Q: What are the target and the starting design, and how do they sit together?

The target is a Mor transcription activator domain-containing protein from a Saprospiraceae bacterium: METVIKKQLLDKFSEIVTQKYQHYCEMHQIDSNDEQNIITYLIDHQIIKPKTIKDYTISHEYEALVATNQQRTQSVKKLADRFAISERAVWLVLKGRSLKIQHK

The starting design is a 74-residue minibinder: SAEAEEEARELREMIRWYEEILELLYESRGELKRMIAERPSKRLRIRLTMTGAFIISAKGMINELEEELEEVEQ

Structure prediction before any mutation:
Amino acid sequence: METVIKKQLLDKFSEIVTQKYQHYCEMHQIDSNDEQNIITYLIDHQIIKPKTIKDYTISHEYEALVATNQQRTQSVKKLADRFAISERAVWLVLKGRSLKIQHK
Amino acid sequence: SAEAEEEARELREMIRWYEEILELLYESRGELKRMIAERPSKRLRIRLTMTGAFIISAKGMINELEEELEEVEQ
């Protein structure tokens, strides 16, 4: 499938999900701009996995810590402690597998 | 073994598929940020948040697949 067509389908999917979410919020009198409501909707409708809540929260809190001039390494350490995971696991959420080396 | 090599090939194909999706999501996020900067809108901000969630979900899938691949190739 050509990359341009693949991009158009992805953008169309995102538009449809947004439209359905906005309608859902209107019907249930929910603030559509609240990020938590967006994430909850995506999980409740099985568009993303529940694991994504944890990863999204870690990413969000990292940006907030860095925005207050916290050192990046200190921010990762605080989040690792808060979520009871390793610092490496936090880095994987934020940056993916940038430090992983292909062995074969 | 031939079974392990076949599984590794399937895992690499799935990883490439998600990596393509992730690149397209980054492009969409950049476009949405520029559109919001020029003309703020509630709808565009919701799309941006959803795109951010899709990015994190795709990264999580890649990480899981890479862990499986490492185990198979071990």
């Amino acid at each position: 499938m050509e990359t341009v067509i693949k991009k158009q389908l992805l953008d169309k999917f995102s538009e449809i999900v947004t439209q359905k979410y906005q309608h859902y919020c209107e019907m249930h009198q929910i603030d559509s701009n609240d990020e938590q409501n967006i994430i909850t909707y995506l999980i409740d409708h099985q568009i993303i996995k529940p694991k994504t809540i944890k990863d999204y929260t870690i990413s969000h809190e990292y940006e907030a810590l860095v925005a207050t001039n916290q050192q990046r390494t200190q921010s990762v350490k605080k989040l690792a402690d808060r979520f009871a995971i390793s610092e490496r696991a936090v880095w994987l959420v934020l940056k993916g597998r940038s430090l992983k080396i292909q062995h074969k | 073994s031939a079974e392990a090599e076949e599984e590794a090939r399937e895992l690499r194909e799935m990883i490439r598929w998600y990596e393509e999706i992730l690149e397209l999501l980054y492009e969409s996020r950049g476009e949405l940020k520029r559109m919001i900067a020029e003309r703020p809108s509630k709808r565009l901000r919701i799309r941006l948040t959803m795109t951010g969630a899709f990015i994190i979900s795709a990264k999580g899938m890649i990480n899981e697949l890479e862990e499986e691949l490492e185990e198979v190739e071990q």

A: All structures and binding effects here are computed by a model, not measured. The binder's second helix lays I46, M50 and F54 along a largely hydrophobic surface that includes target V17, Y21, I38, L42 and I48. Its first helix meets target K6, K7 and D11.

Q: What does R47->Q/M50->I/N63->I/E70->Y do?

A: It is predicted to boost binding and becomes the current lead. All four mutations lie on helix 2. Q47 gives up a hydrogen bond to the target's D11 backbone and rests against S14, E15 and T18. The shorter, branched I50 keeps target V17, T18 and I38 but leaves Y21 and L42. I63 only grazes target V93, and Y70 has no stable partner. These contacts do not single out a cause.

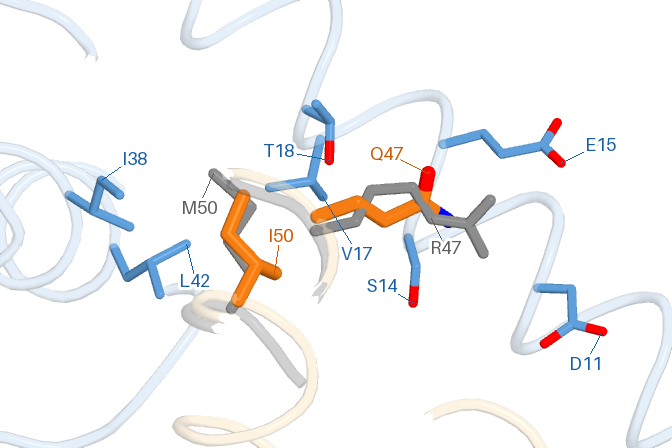
M50->I and R47->Q, with old side chains gray, new ones orange, and target residues including S14, V17, T18 and I38 blue. Throughout, dashed lines are the polar contacts of just the one model drawn; the description keeps to bonds found in a majority of the models.

Q: And E27->R/S28->E/I50->E/K59->Y on that lead?

A: Predicted binding is sharply reduced, and the binder cannot be placed reliably. A likely cause is the charge of E50 among target V17 and I38, though replacing S28 also removes a hydroxyl that bonds to target K7 and D11.

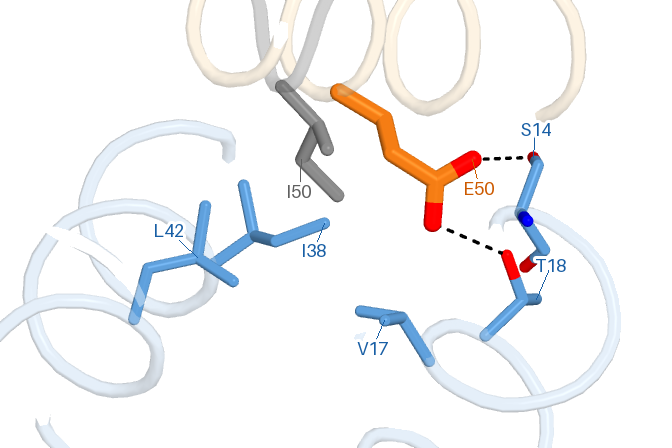
I50->E near target V17, T18, I38 and L42.

Q: How about E23->P/R43->A/Q47->R/A53->L?

A: It is predicted to be harmless but no better, so the lead stays. R47 hydrogen-bonds to target S14 and the D11 backbone, and L53 reaches target I39 and L42. Meanwhile A43 mostly lets go of target Q22, so gains and losses may cancel.

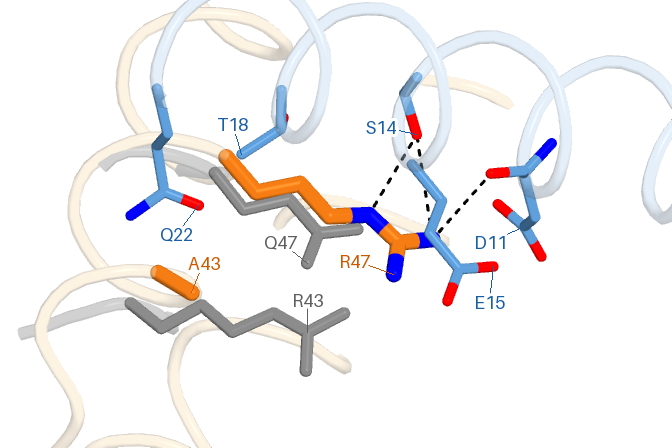
Q47->R and R43->A near target D11, S14 and Q22, with the old binder overlaid on the new pose.

Q: What happens with E19->D/L24->A/I50->P/E66->L?

A: This variant is predicted to diminish binding greatly, and no reliable pose emerges. Proline lacks the backbone NH a helix needs, so P50 probably distorts helix 2 at the heart of the interface. A24 also shortens a side chain that lies against target K6 and K7.

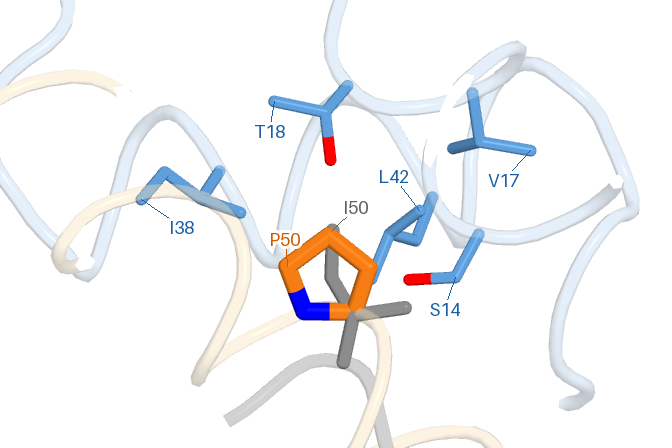
I50->P near target V17, T18 and I38.

Q: And Y18->Q/R43->E/E66->G/E67->M?

A: Predicted binding is improved, making this the current lead. Where glutamate only brushes target L92, M67 settles against L92 and V93, plausibly because an uncharged, flexible chain suits that hydrophobic pair. Nearby, binder I63 gains contact with target D55 and V93. G66 makes little contact, E43 still meets target Q22, and Q18 is off the interface. No mutation is tested alone.

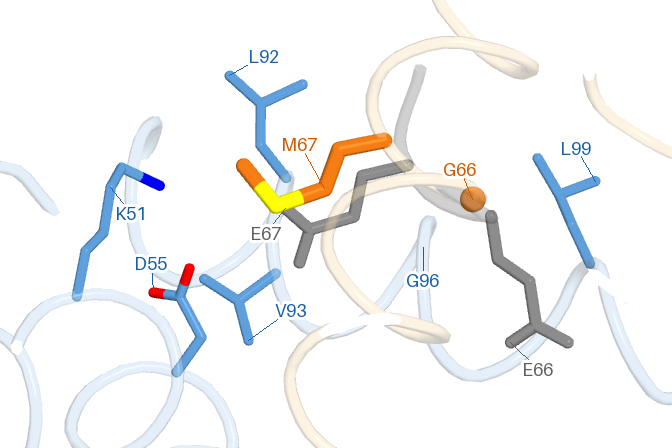
E67->M and E66->G near target L92, V93 and G96, with the old binder overlaid on the new pose.

Q: What does I46->R/T49->I/I50->F/S57->A do to this lead?

A: It is predicted to be very harmful. R46 leaves target T18, Y21 and Q22 and lies against the S32 and N33 loop. F50 adds target Y21 and L42, but its ring may be too bulky here. I49 and A57 keep the same partners, while helix 1 loses polar bonds to target K7 and D11.

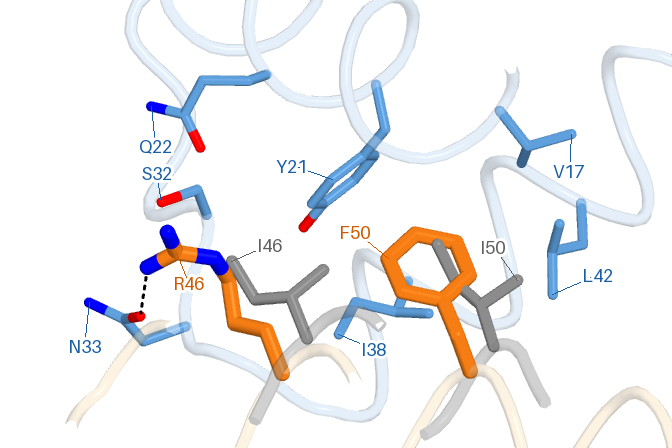
I46->R and I50->F near target Y21, S32, N33 and L42.

Q: What about E43->R/I50->M/I56->D/G66->E?

A: Predicted binding is reduced. M50 regains target Y21 and L42 but loses T18, and E66 reaches target G96 and K100. D56 still meets target Y56, though a carboxylate probably suits that ring less than isoleucine does. Extra contacts need not mean a better design.

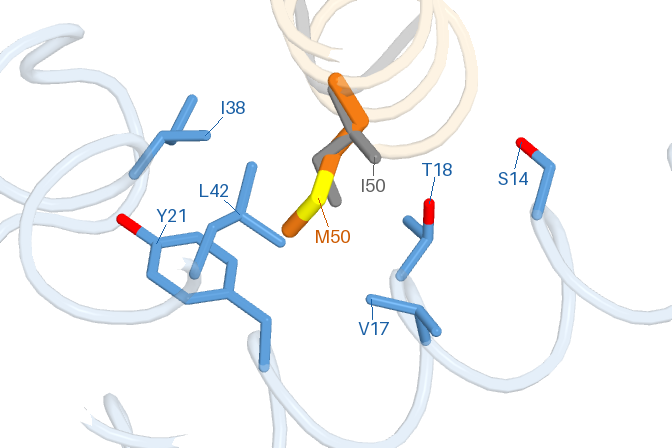
I50->M near target V17, T18, Y21 and L42.

Q: And E43->G/I56->P/I63->P/E64->Q?

A: That is predicted to diminish binding severely. P63 loses target D55 and V93, and neutral Q64 cannot keep the salt bridges to target K49 and K51. Two prolines and a glycine probably also destabilize helix 2.

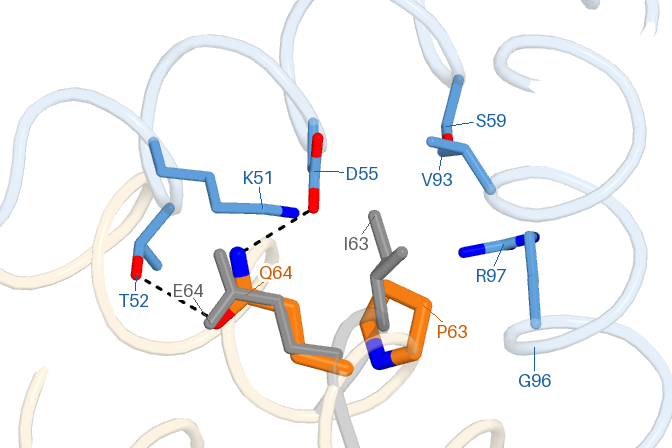
E64->Q and I63->P near target K51, T52, D55 and V93.

Q: How does I15->Y/E20->Q/T51->Y/I63->D fare?

A: Predicted binding is much reduced. D63 forms a salt bridge with target R97 but leaves V93 and D55, whose negative charge may repel it. Q20 trades a salt bridge with target K6 for a hydrogen bond. Y51 bonds to target D11, while binder Q47 loses target E15 and T18.

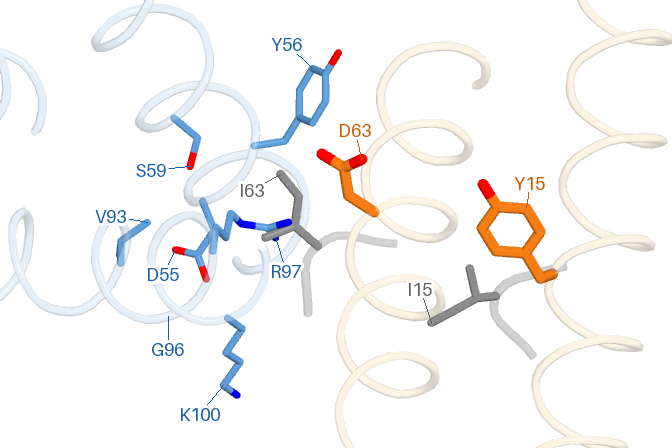
I63->D and I15->Y with target D55, V93, R97 and K100.

Q: What of S28->P/I46->L/Q47->R/K59->E?

A: The set is predicted to be very harmful. P28 loses the hydrogen bond to target D11, and binder E31 loses its salt bridge to target K7, suggesting a disturbed helix 1. L46 exchanges target S32 for I38, R47 bonds to target S14 but leaves E15 and T18, and E59 stays on target Y56.

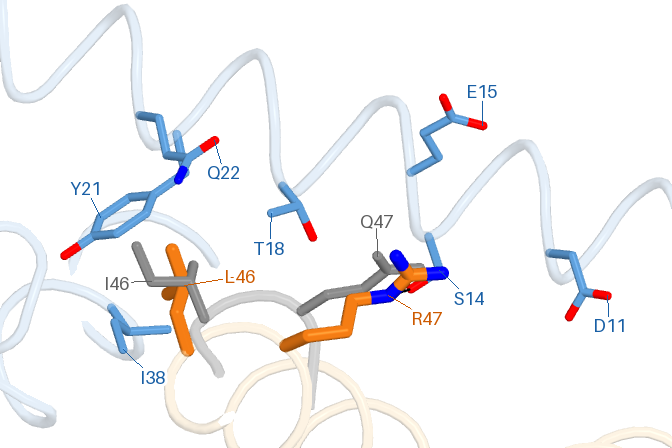
I46->L and Q47->R near target S14, T18, Y21 and I38.

Q: And A53->L/G60->A/I63->N/Y70->E?

A: It is predicted to diminish binding. L53 gains target I39 and L42, and A60 meets target T52. However, N63 gives up target D55 and V93, and E70 loses most of tyrosine's contact with target L92, K95 and L99. Losing this nonpolar cover seems to outweigh the gains.

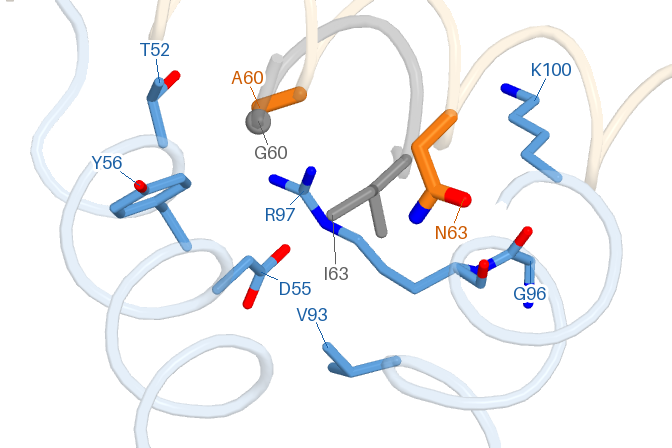
I63->N and G60->A near target T52, D55, V93 and R97.

Q: What does R16->E/E31->D/I46->T/M61->E change?

A: Predicted binding is essentially unchanged, and the lead stands. T46, branched like isoleucine, retains target T18 and Y21 while releasing Q22 and S32. D31 preserves the salt bridge to target K7, and E61 adds one to target K49, which may compensate.

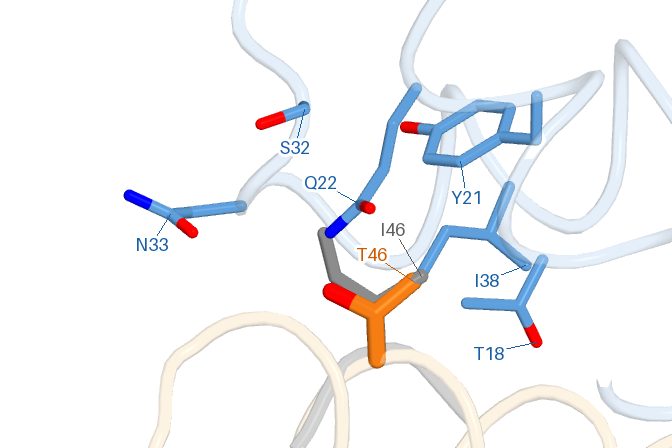
I46->T near target T18, Y21, Q22 and S32.

Q: And R16->N/E19->L/E20->D/E43->D?

A: These mutations are predicted to be harmless, without displacing the lead. D20 loses the hydrogen bond to target T3 but keeps the salt bridge to K6, so charge may matter more than length. D43 hydrogen-bonds to target Q22, while N16 and L19 only skim the target's tail.

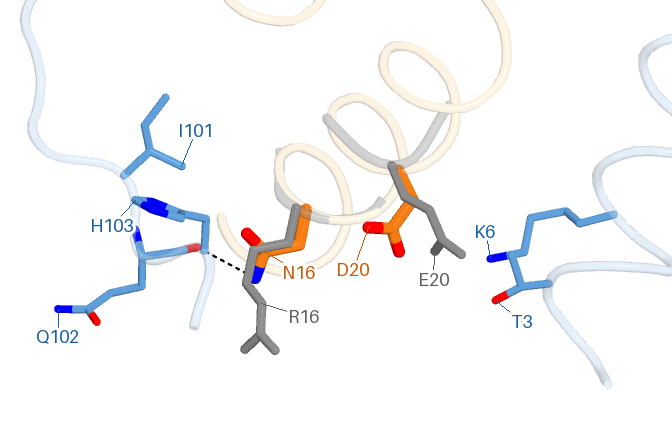
E20->D and R16->N with target T3, K6 and H103.

Q: How about L24->A/Q47->H/I63->H/L69->I?

A: Predicted binding is greatly reduced. H47 hydrogen-bonds to target S14, and H63 to the target backbone at V93 and R97. Yet A24 loses target K6, I69 loses target L99, and binder E64 loses its salt bridge to target K49. The new bonds apparently cannot make up the difference.

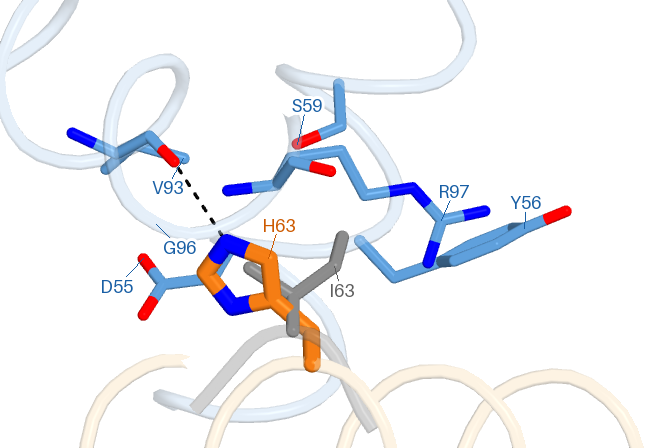
I63->H near target D55, V93, G96 and R97.

Q: What happens with I15->G/E31->R/I46->Y/Q47->E?

A: This is predicted to be strongly harmful. Y46 leaves target T18 and Y21 for the loop at S32 and N33, much as arginine does, and binder I50 loses target I38. E47 bonds to target S14 but leaves T18 and the like-charged E15. R31 pairs with target D11 at the price of a positive charge beside K7.

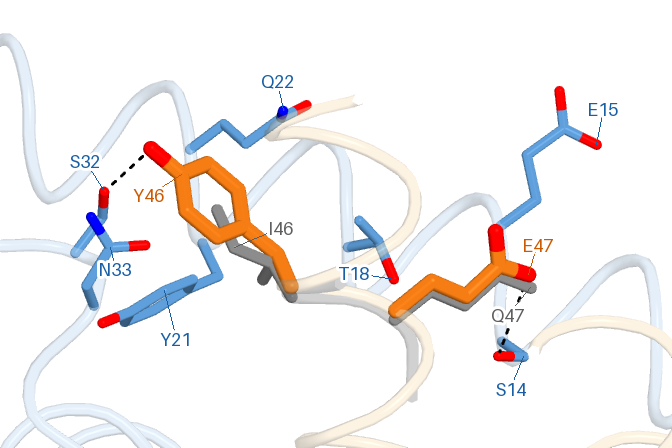
I46->Y and Q47->E near target E15, T18, Y21 and S32.

Q: And L24->I/I46->A/Q47->M/I50->K?

A: It is predicted to diminish binding drastically, leaving no dependable pose. K50 would bring a charge against target V17 and I38, and A46 would cover less of target T18 and Y21. Either could undermine the hydrophobic center.

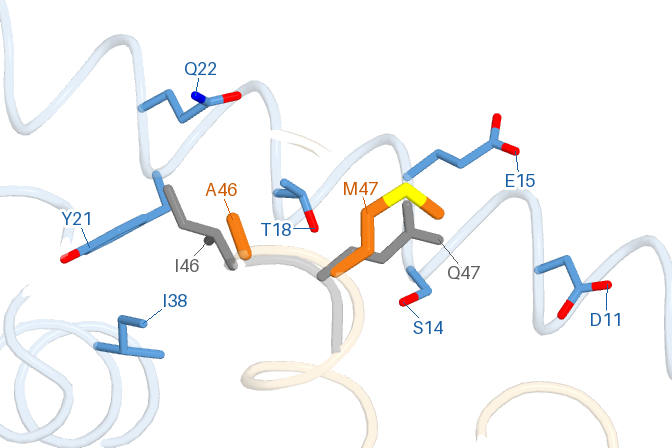
I46->A and Q47->M near target S14, T18 and Y21, with the variant overlaid on the earlier design's pose.

Q: What about S28->M/E43->D/I46->G/S57->K?

A: Predicted binding is heavily reduced, and the binder's placement is again uncertain. G46 removes the side chain covering target T18 and Y21. M28 cannot reproduce serine's bond to target D11, and K57 would put a long, charged chain by target I48. All three may contribute.

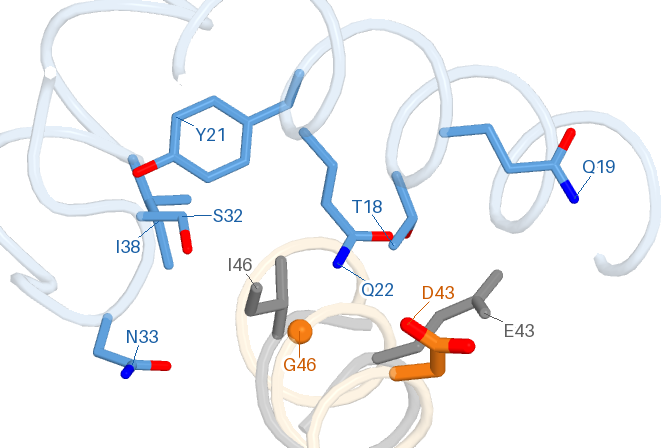
I46->G and E43->D near target T18, Y21 and Q22, with the variant overlaid on the earlier design's pose.

Q: Which design comes out best overall?

A: The one combining R47->Q/M50->I/N63->I/E70->Y with Y18->Q/R43->E/E66->G/E67->M. Its predicted binding is far better than the starting design's, and its interface is modelled with confidence.

Its sequence is: SAEAEEEARELREMIRWQEEILELLYESRGELKRMIAERPSKELRIQLTITGAFIISAKGMIIELGMELYEVEQ

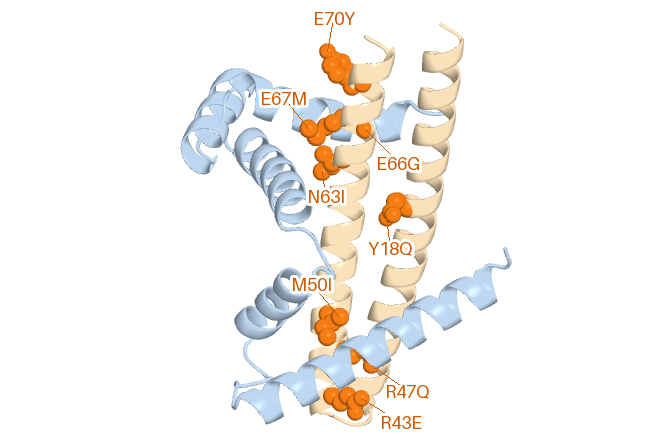
The final complex, with the target pale blue, the binder pale orange and side chains that differ from the start as orange spheres.

Q: So what does this target want from a binder?

A: Because the mutations come in groups, each preference is an inference. The predictions favor an unbroken helix 2 with compact, branched side chains at binder positions 46 and 50: isoleucine or perhaps threonine at 46 against target T18 and Y21, and isoleucine at 50 against target V17 and I38. Binder F54, never varied, extends that core. Farther along, they favor hydrophobic I63, M67 and Y70 over target L92, V93 and L99.

Around these patches, they favor acidic residues at binder positions 20, 31 and 64 facing target lysines, L24 against target K6 and K7, and S28 bonding to target D11. Binder position 43 is fairly tolerant. The predictions argue against prolines within the interface, charges at 50, very large or very small residues at 46, and polar replacements at 63, even ones that add a hydrogen bond or salt bridge.